Client: A leucine stands out at this site, set in a loop between a tyrosine and a cysteine. It belongs to the target, an archaeal SpoVT-AbrB domain-containing protein, and the binder is a nanobody.

Target sequence: MTKCYLCEQGTLIRKKVPYSLYGVYVDDFDAEVCSQCGEEFFDEQTSQKITEKVKKKGLWGLSAKTKIGRVGSTLDIRFPKRLIQFLGLKKGGEVTVYPEDKKKIVIEI

Starting nanobody: QLQLVESGGGLVQAGGSMRLSCAASRNINFDFMGWHRQAPGKQRELVAKIDDGTINYADSVKGRFTISRDNTKNTVYLQMNSLKVEDTAVYYCAAKDYIPKLLYWGQGTQVTVSS

The two are predicted to dock like this:
């Protein structure tokens, strides 16, 4: 009986789970799932399979570091090219921007 | 693929101190980072974690160990003070990526505390 690696309260149960990234369904994969907190764990081989399928679906590398820039007396951030392509962002498009919390901002397209 | 590399382990006398480091191969926007250990003949156990800004310790190490991180260096630390022989174990760094939400483990670093 293996305890959950994160919460140490539940036991890990093997089952196949759906995996999605950025709202895109990728596939079902074998996982160990905590009976208490629901956290899902993938072994090294399965994680490699997930990575390969994520890459084939064009979802790899959509996160990127960028720096806050300045435009006049205000600040901006540049969208990475791959994020622009994935989201279909266009010049002049209107978005809604609001904080999710003190560390996260939401841009609704 | 994310790589986690532990360093700083070795031999130390009981009562001594040691600092472990875990360097991530890319940015460190993790929901979870922590240290686990596995002593001979025992199961791997959580030692310390930072989980969405909240720090927790196993009861056996409270007051003696301190977890911290430096986001500019993509590194997590475990400061271990007042070491005991029962702290002897292989120490593993773990991190759960915010995206794509996969859990990663380092290869481990041996800590041996002699009496």
């Amino acid at each position: 009986m293996t305890k959950c690696y994160l919460c140490e309260q539940g036991t890990l149960i093997r089952k196949k789970v759906p995996y999605s990234l950025y709202g895109v369904y990728v596939d079902d994969f074998d996982a160990e799932v905590c009976s208490q907190c629901g956290e899902e764990f993938f072994d090294e081989q399965t994680s490699q399979k997930i990575t390969e399928k994520v890459k084939k679906k064009g979802l790899w590398g959509l996160s990127a570091k960028t720096k806050i820039g300045r435009v006049g007396s205000t600040l901006d951030i540049r969208f990475p090219k791959r994020l622009i392509q994935f989201l279909g962002l266009k010049k002049g498009g209107e978005v809604t921007v609001y904080p999710e919390d003190k560390k996260k901002i939401v841009i609704e397209i | 693929q994310l790589q986690l590399v532990e360093s700083g382990g070795g031999l130390v006398q009981a009562g001594g101190s040691m600092r472990l480091s875990c360097a991530a191969s890319r940015n460190i926007n993790f929901d979870f980072m922590g240290w686990h250990r596995q002593a001979p003949g025992k199961q791997r156990e959580l030692v310390a974690k930072i989980d969405d800004g909240t720090i927790n310790y196993a009861d056996s190490v409270k007051g003696r160990f301190t977890i911290s991180r430096d986001n500019t260096k993509n590194t997590v630390y475990l400061q271990m003070n007042s070491l005991k022989v029962e702290d002897t174990a292989v120490y593993y760094c773990a991190a759960k990526d915010y995206i794509p939400k996969l859990l990663y483990w380092g290869q481990g670093t041996q800590v041996t505390v002699s009496s």

With each chain numbered sequentially, not by an antibody scheme, how do they meet?

Consultant: That leucine is target Leu6. Binder Phe32 rests against it, and binder Lys49 hydrogen-bonds to its backbone. In the binder's CDR3 loop, Lys96 forms a salt bridge with target Glu39, while Leu102 and Leu103 lie against target Phe42 and Phe41. Every structure and effect on binding here is computed, not measured.

Client: What comes of Asp51→Lys in CDR2 together with Tyr98→Ala in CDR3?

Consultant: The calculation favors this mutant, and both swaps are carried forward. Asp51 has no steady partner, whereas Lys51 lies against target Leu6 and forms a salt bridge with target Glu39. Ala98 gives up the tyrosine's contact with target Lys104. A positive charge plausibly suits the glutamate, but neither swap can take the credit alone.

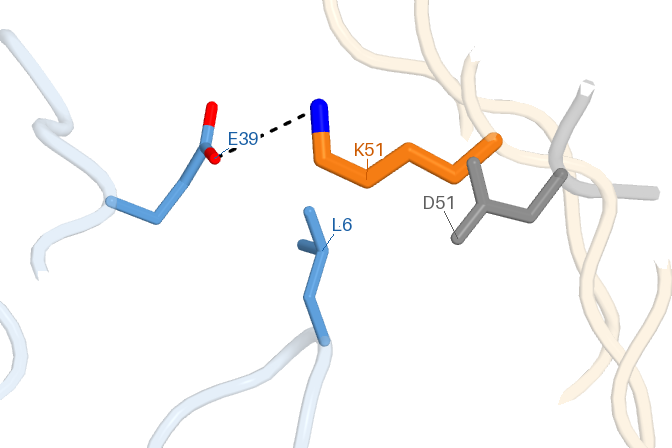
Asp51→Lys beside target Leu6 and Glu39, with the old side chain gray, the new one orange and target residues blue. These views use one predicted model apiece and draw its polar contacts as dashes; only those that persist from model to model count as bonds in the text.

Client: And Lys51→Arg?

Consultant: The calculation has no real preference, so lysine stays. Arginine, also long and positive, keeps both the contact with target Leu6 and the salt bridge to target Glu39.

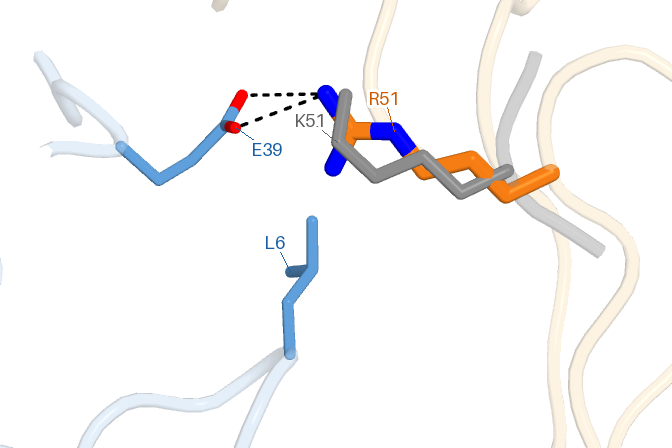
Lys51→Arg with target Leu6 and Glu39.

Client: How about Phe32→His in CDR1 with Lys51→Val?

Consultant: That pair is strongly disfavored. Both old side chains touch target Leu6, and the lysine also pairs with target Glu39. The mutant cannot be placed reliably on the target, so its new contacts are unknown.

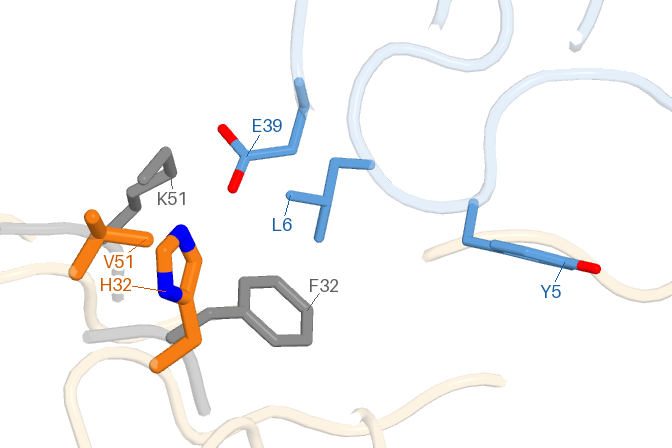
Phe32→His and Lys51→Val with target Tyr5, Leu6 and Glu39.

Client: What does Phe32→His do alone?

Consultant: It is disfavored, though less heavily, which suggests Val51 adds to the harm in the pair. Again there is no trustworthy pose. Histidine's more polar ring may be a poorer partner for target Leu6.

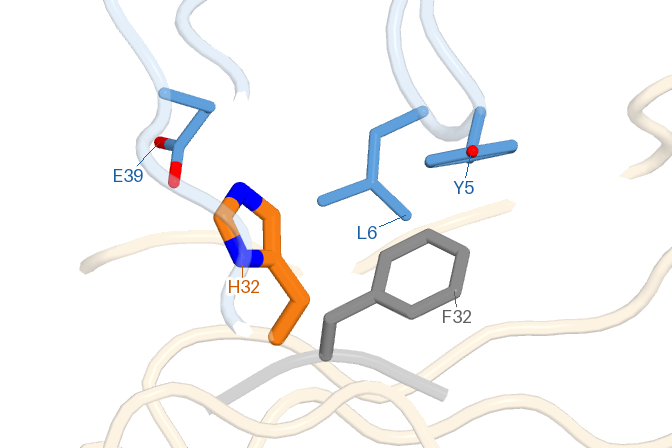
Phe32→His with target Tyr5, Leu6 and Glu39.

Client: What about Pro100→Val in CDR3?

Consultant: This mutant is favored and becomes the best design so far. Just before the swap, Pro100 sits against target Ser47 and Ile50. Val100 instead touches target Leu21 and makes a backbone hydrogen bond to target Tyr19. Replacing proline frees a backbone NH and loosens the loop, which may let it settle better.

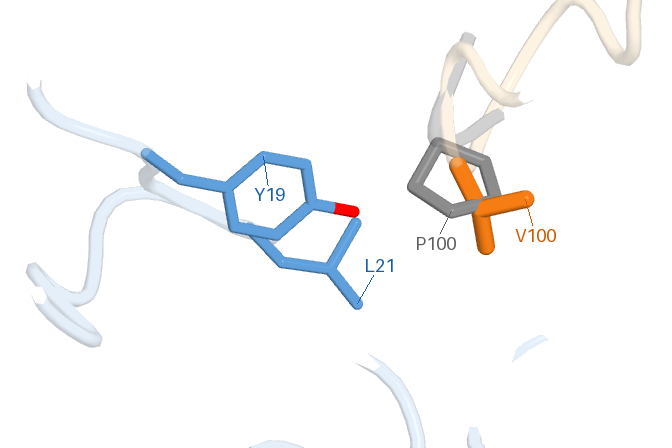
Pro100→Val with target Tyr19 and Leu21, the old binder laid onto the new pose.

Client: And Asn27→Gln in CDR1?

Consultant: It comes out level, so Asn27 remains. Asparagine only grazes target Lys65, while the longer glutamine hydrogen-bonds to it, without a clear gain in predicted binding.

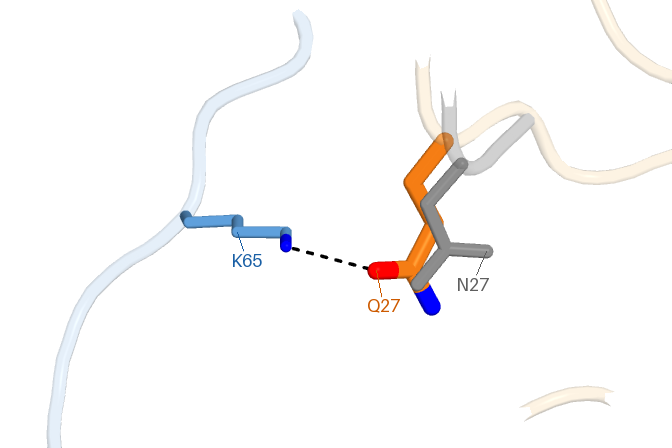
Asn27→Gln with target Lys65.

Client: How does Phe32→Gln fare?

Consultant: The calculation disfavors it. Glutamine scarcely reaches target Leu6, and other binder contacts go too: Lys51 with that leucine, Lys96 with the target's Glu40 backbone, and Leu103 with target Tyr5. Binder Asn27 gains a hydrogen bond to target Lys65, apparently too little to compensate.

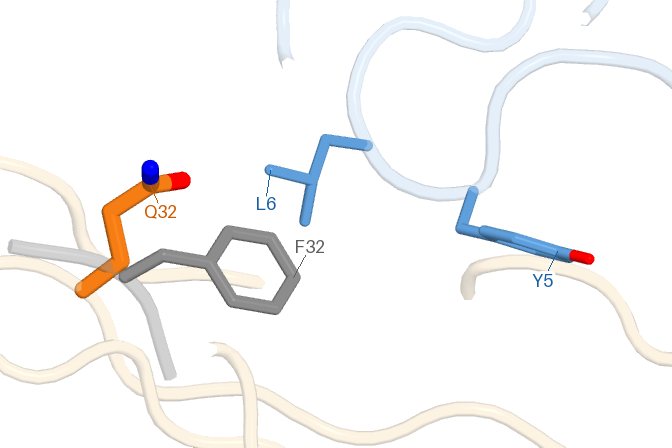
Phe32→Gln with target Tyr5 and Leu6.

Client: What happens with Lys51→Asn?

Consultant: It is neither favored nor disfavored, and Lys51 stays. Asparagine loses the contacts with target Leu6 and Glu39, and binder Lys96 loses its hydrogen bond to the target's Glu40 backbone. The contacts don't explain this tolerance, which cautions against crediting the earlier gain to the Lys51 salt bridge.

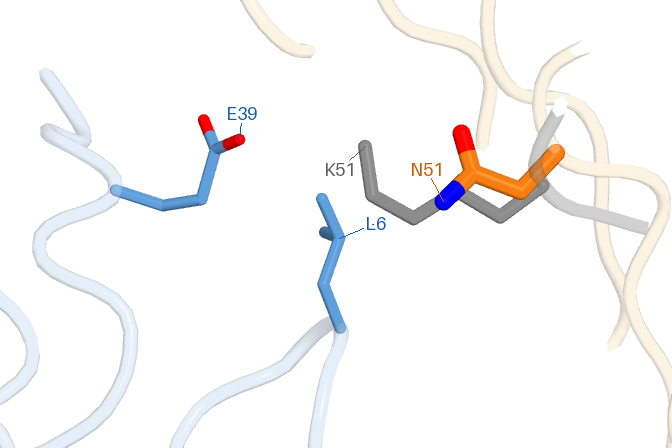
Lys51→Asn with target Leu6 and Glu39.

Client: And Phe32→Leu?

Consultant: Leucine is disfavored. It still rests on target Leu6, but binder Lys51 no longer does. Hydrophobic character alone seems insufficient to replace the ring, so shape may matter.

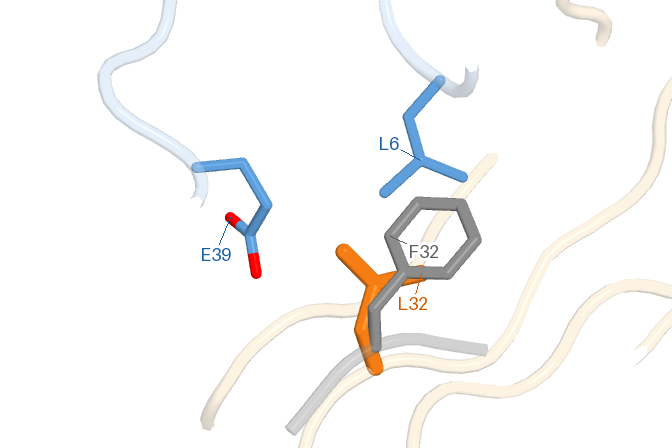
Phe32→Leu with target Leu6 and Glu39, the old binder laid onto the new pose.

Client: What does Val100→Phe give?

Consultant: A tie, so valine is kept. Phenylalanine preserves the backbone hydrogen bond to target Tyr19 and the contact with target Leu21. It also reaches target Trp60, but the extra contact brings no evident computed benefit.

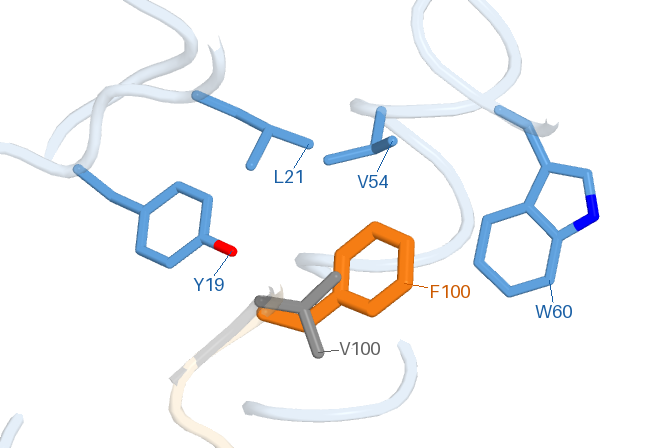
Val100→Phe with target Tyr19, Leu21, Val54 and Trp60.

Client: Suppose Lys96→Ser in CDR3 accompanies Val100→Phe?

Consultant: The calculation disfavors that by a wide margin. Phe100 makes the same contacts as it does alone, where it is neutral, so the blame points to Ser96. The short serine loses the salt bridge to target Glu39 and the hydrogen bond to the target's Glu40 backbone. Binder Lys51 also slips off target Leu6.

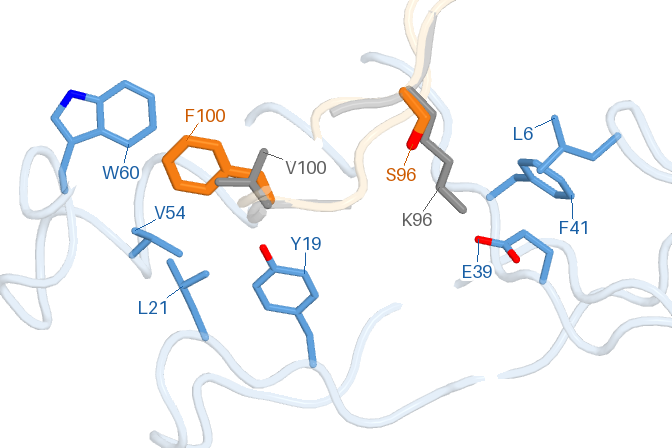
Lys96→Ser and Val100→Phe with target residues including Tyr19, Leu21, Glu39 and Phe41.

Client: How about Phe32→Ser?

Consultant: This swap is disfavored. Serine hardly meets target Leu6, probably being too small and polar to cover it, and binder Lys51 loses its contact there. A new hydrogen bond from binder Asn27 to target Lys65 does not make up the difference.

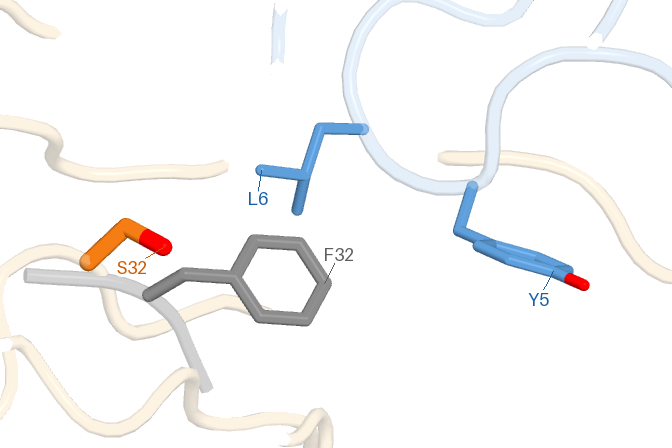
Phe32→Ser with target Tyr5 and Leu6.

Client: And Leu102→Tyr in CDR3?

Consultant: Favored by the calculation, this is now the best design so far. Leucine touches target Phe42 and Ser47, whereas tyrosine lies against target Asp43 and Glu44, a polar patch that may suit its hydroxyl-bearing ring.

The pose also shifts. The backbone hydrogen bond to target Tyr19 passes from binder Val100 to Ile99. Val100 leaves target Leu21, Ile99 leaves target Tyr22, and binder Lys96 gains contact with target Phe41. Binder Asp31 ends up near the like-charged target Glu39. The gain may reflect this whole rearrangement.

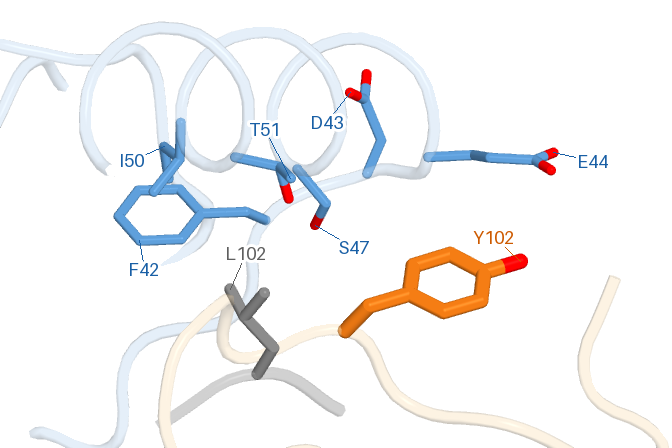
Leu102→Tyr with target residues including Phe42, Asp43, Glu44 and Ser47.

Client: What about its neighbor, Leu103→Met?

Consultant: The outcome is essentially unchanged, and Leu103 stays. Both hydrophobic side chains lie against target Tyr5 and Phe41. Methionine also reaches target Leu6, with no clear predicted advantage.

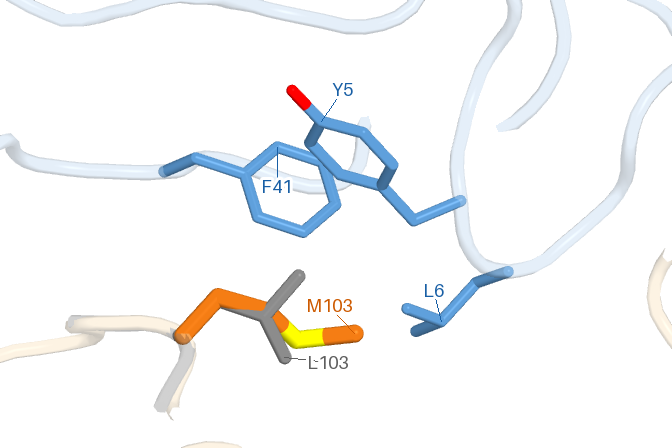
Leu103→Met with target Tyr5, Leu6 and Phe41.

Client: How do Lys96→His and Lys101→Tyr, both in CDR3, turn out?

Consultant: Together they are disfavored. His96 still touches target Glu39 and Phe41 and hydrogen-bonds to the Glu40 backbone. Tyr101 keeps the backbone pairing with target Phe42 and rests against target Tyr19 and Glu40. However, both salt bridges vanish, Lys96 to target Glu39 and Lys101 to target Glu40. Losing those charges probably outweighs the added packing, including some from binder Phe32 and Lys49.

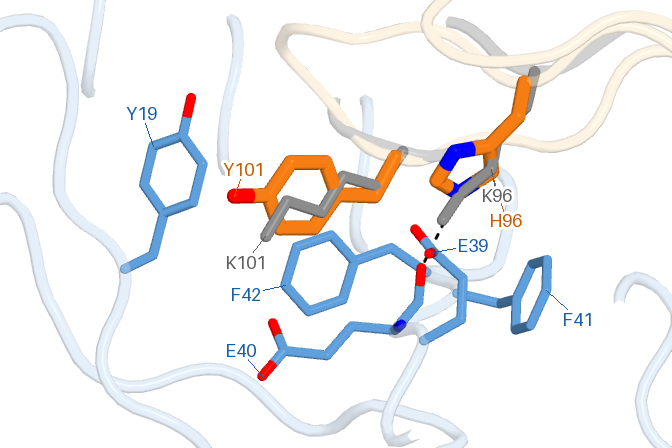
Lys96→His and Lys101→Tyr with target Tyr19, Glu39, Glu40, Phe41 and Phe42.

Client: And Asn27→Asp with Phe32→Val?

Consultant: The calculation rates this about equal to the best design so far, so neither swap is adopted. Asp27 turns a hydrogen bond with target Lys65 into a salt bridge. Val32 keeps contact with target Leu6, though binder Lys51 loses it. Valine may be tolerated, or the new bridge may offset a cost.

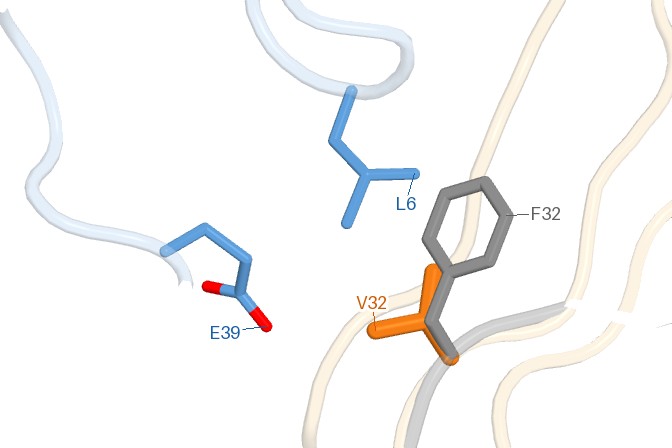
Phe32→Val with target Leu6 and Glu39.

Client: What comes of Lys96→Tyr with Lys101→Trp?

Consultant: This mutant is heavily disfavored. Tyr96 touches target Leu6 and Phe41, Trp101 spreads over target Val17, Tyr19, Glu40 and Phe42, and both hydrogen bonds to the target backbone survive. Binder Tyr102 gains target Ser47, while binder Val100 loses target Ile50. Both salt bridges are gone again, suggesting that aromatic bulk is a poor substitute for charge on this acidic strand.

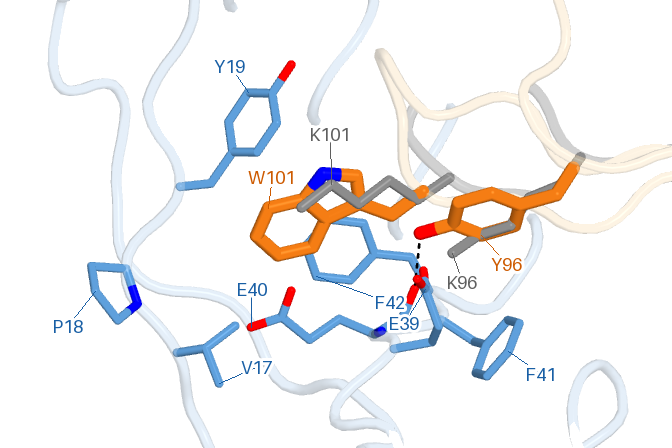
Lys96→Tyr and Lys101→Trp with target residues including Val17, Tyr19, Glu39, Glu40, Phe41 and Phe42.

Client: How about Asp31→Ser in CDR1 with Thr54→Glu in CDR2?

Consultant: The calculation is indifferent, and neither is kept. Ser31 removes a negative charge near target Glu39 but finds no steady partner, and position 54 has none before or after. The apparent repulsion may cost little.

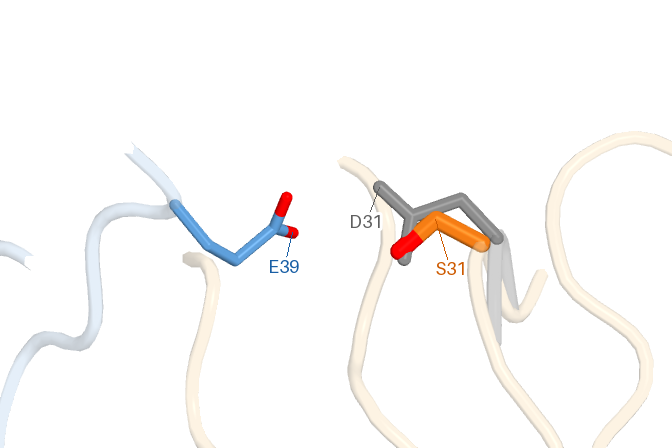
Asp31→Ser with target Glu39.

Client: And Asp31→Arg with Lys101→Met?

Consultant: That combination is disfavored. Arg31 only brushes target Glu39. Met101 keeps the backbone pairing with target Phe42 and touches target Glu40, but cannot form a salt bridge. Binder Lys49 gains contact with target Leu6. The lost bridge is a plausible cause, though the swaps are not separated.

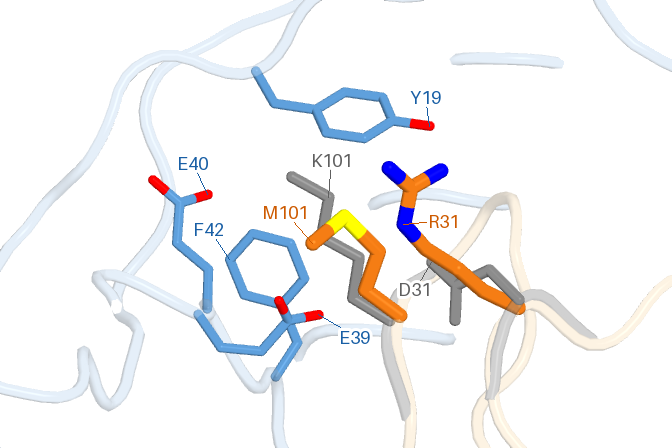
Asp31→Arg and Lys101→Met with target Tyr19, Glu39, Glu40 and Phe42.

Client: Which design is best overall?

Consultant: The one carrying Asp51→Lys, Tyr98→Ala, Pro100→Val and Leu102→Tyr. The calculation strongly favors it over the start, and its interface is predicted with confidence.

Final sequence: QLQLVESGGGLVQAGGSMRLSCAASRNINFDFMGWHRQAPGKQRELVAKIKDGTINYADSVKGRFTISRDNTKNTVYLQMNSLKVEDTAVYYCAAKDAIVKYLYWGQGTQVTVSS

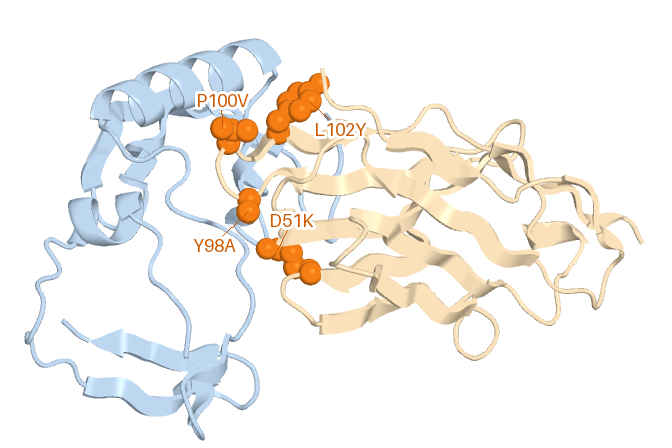
The whole final complex, with the target pale blue, the binder pale orange and side chains that differ from the start as orange spheres.

Client: So what does this target want from a binder?

Consultant: The predictions favor a CDR3 that follows the target strand from Glu39 to Phe42, with lysines at binder positions 96 and 101 meeting the two glutamates. The evidence is firmer for Lys96, since Lys101 changes only alongside other swaps. Against target Leu6 they favor phenylalanine at binder position 32, with valine unresolved.

Elsewhere in CDR3, they prefer valine or phenylalanine to proline at 100, prefer tyrosine to leucine at 102, and accept leucine or methionine at 103. Binder positions 27 and 51 allow several polar side chains.

The choices to avoid are histidine, glutamine, serine or leucine at 32, probably valine at 51, and trading the CDR3 lysines for neutral side chains, even ones that touch more of the target.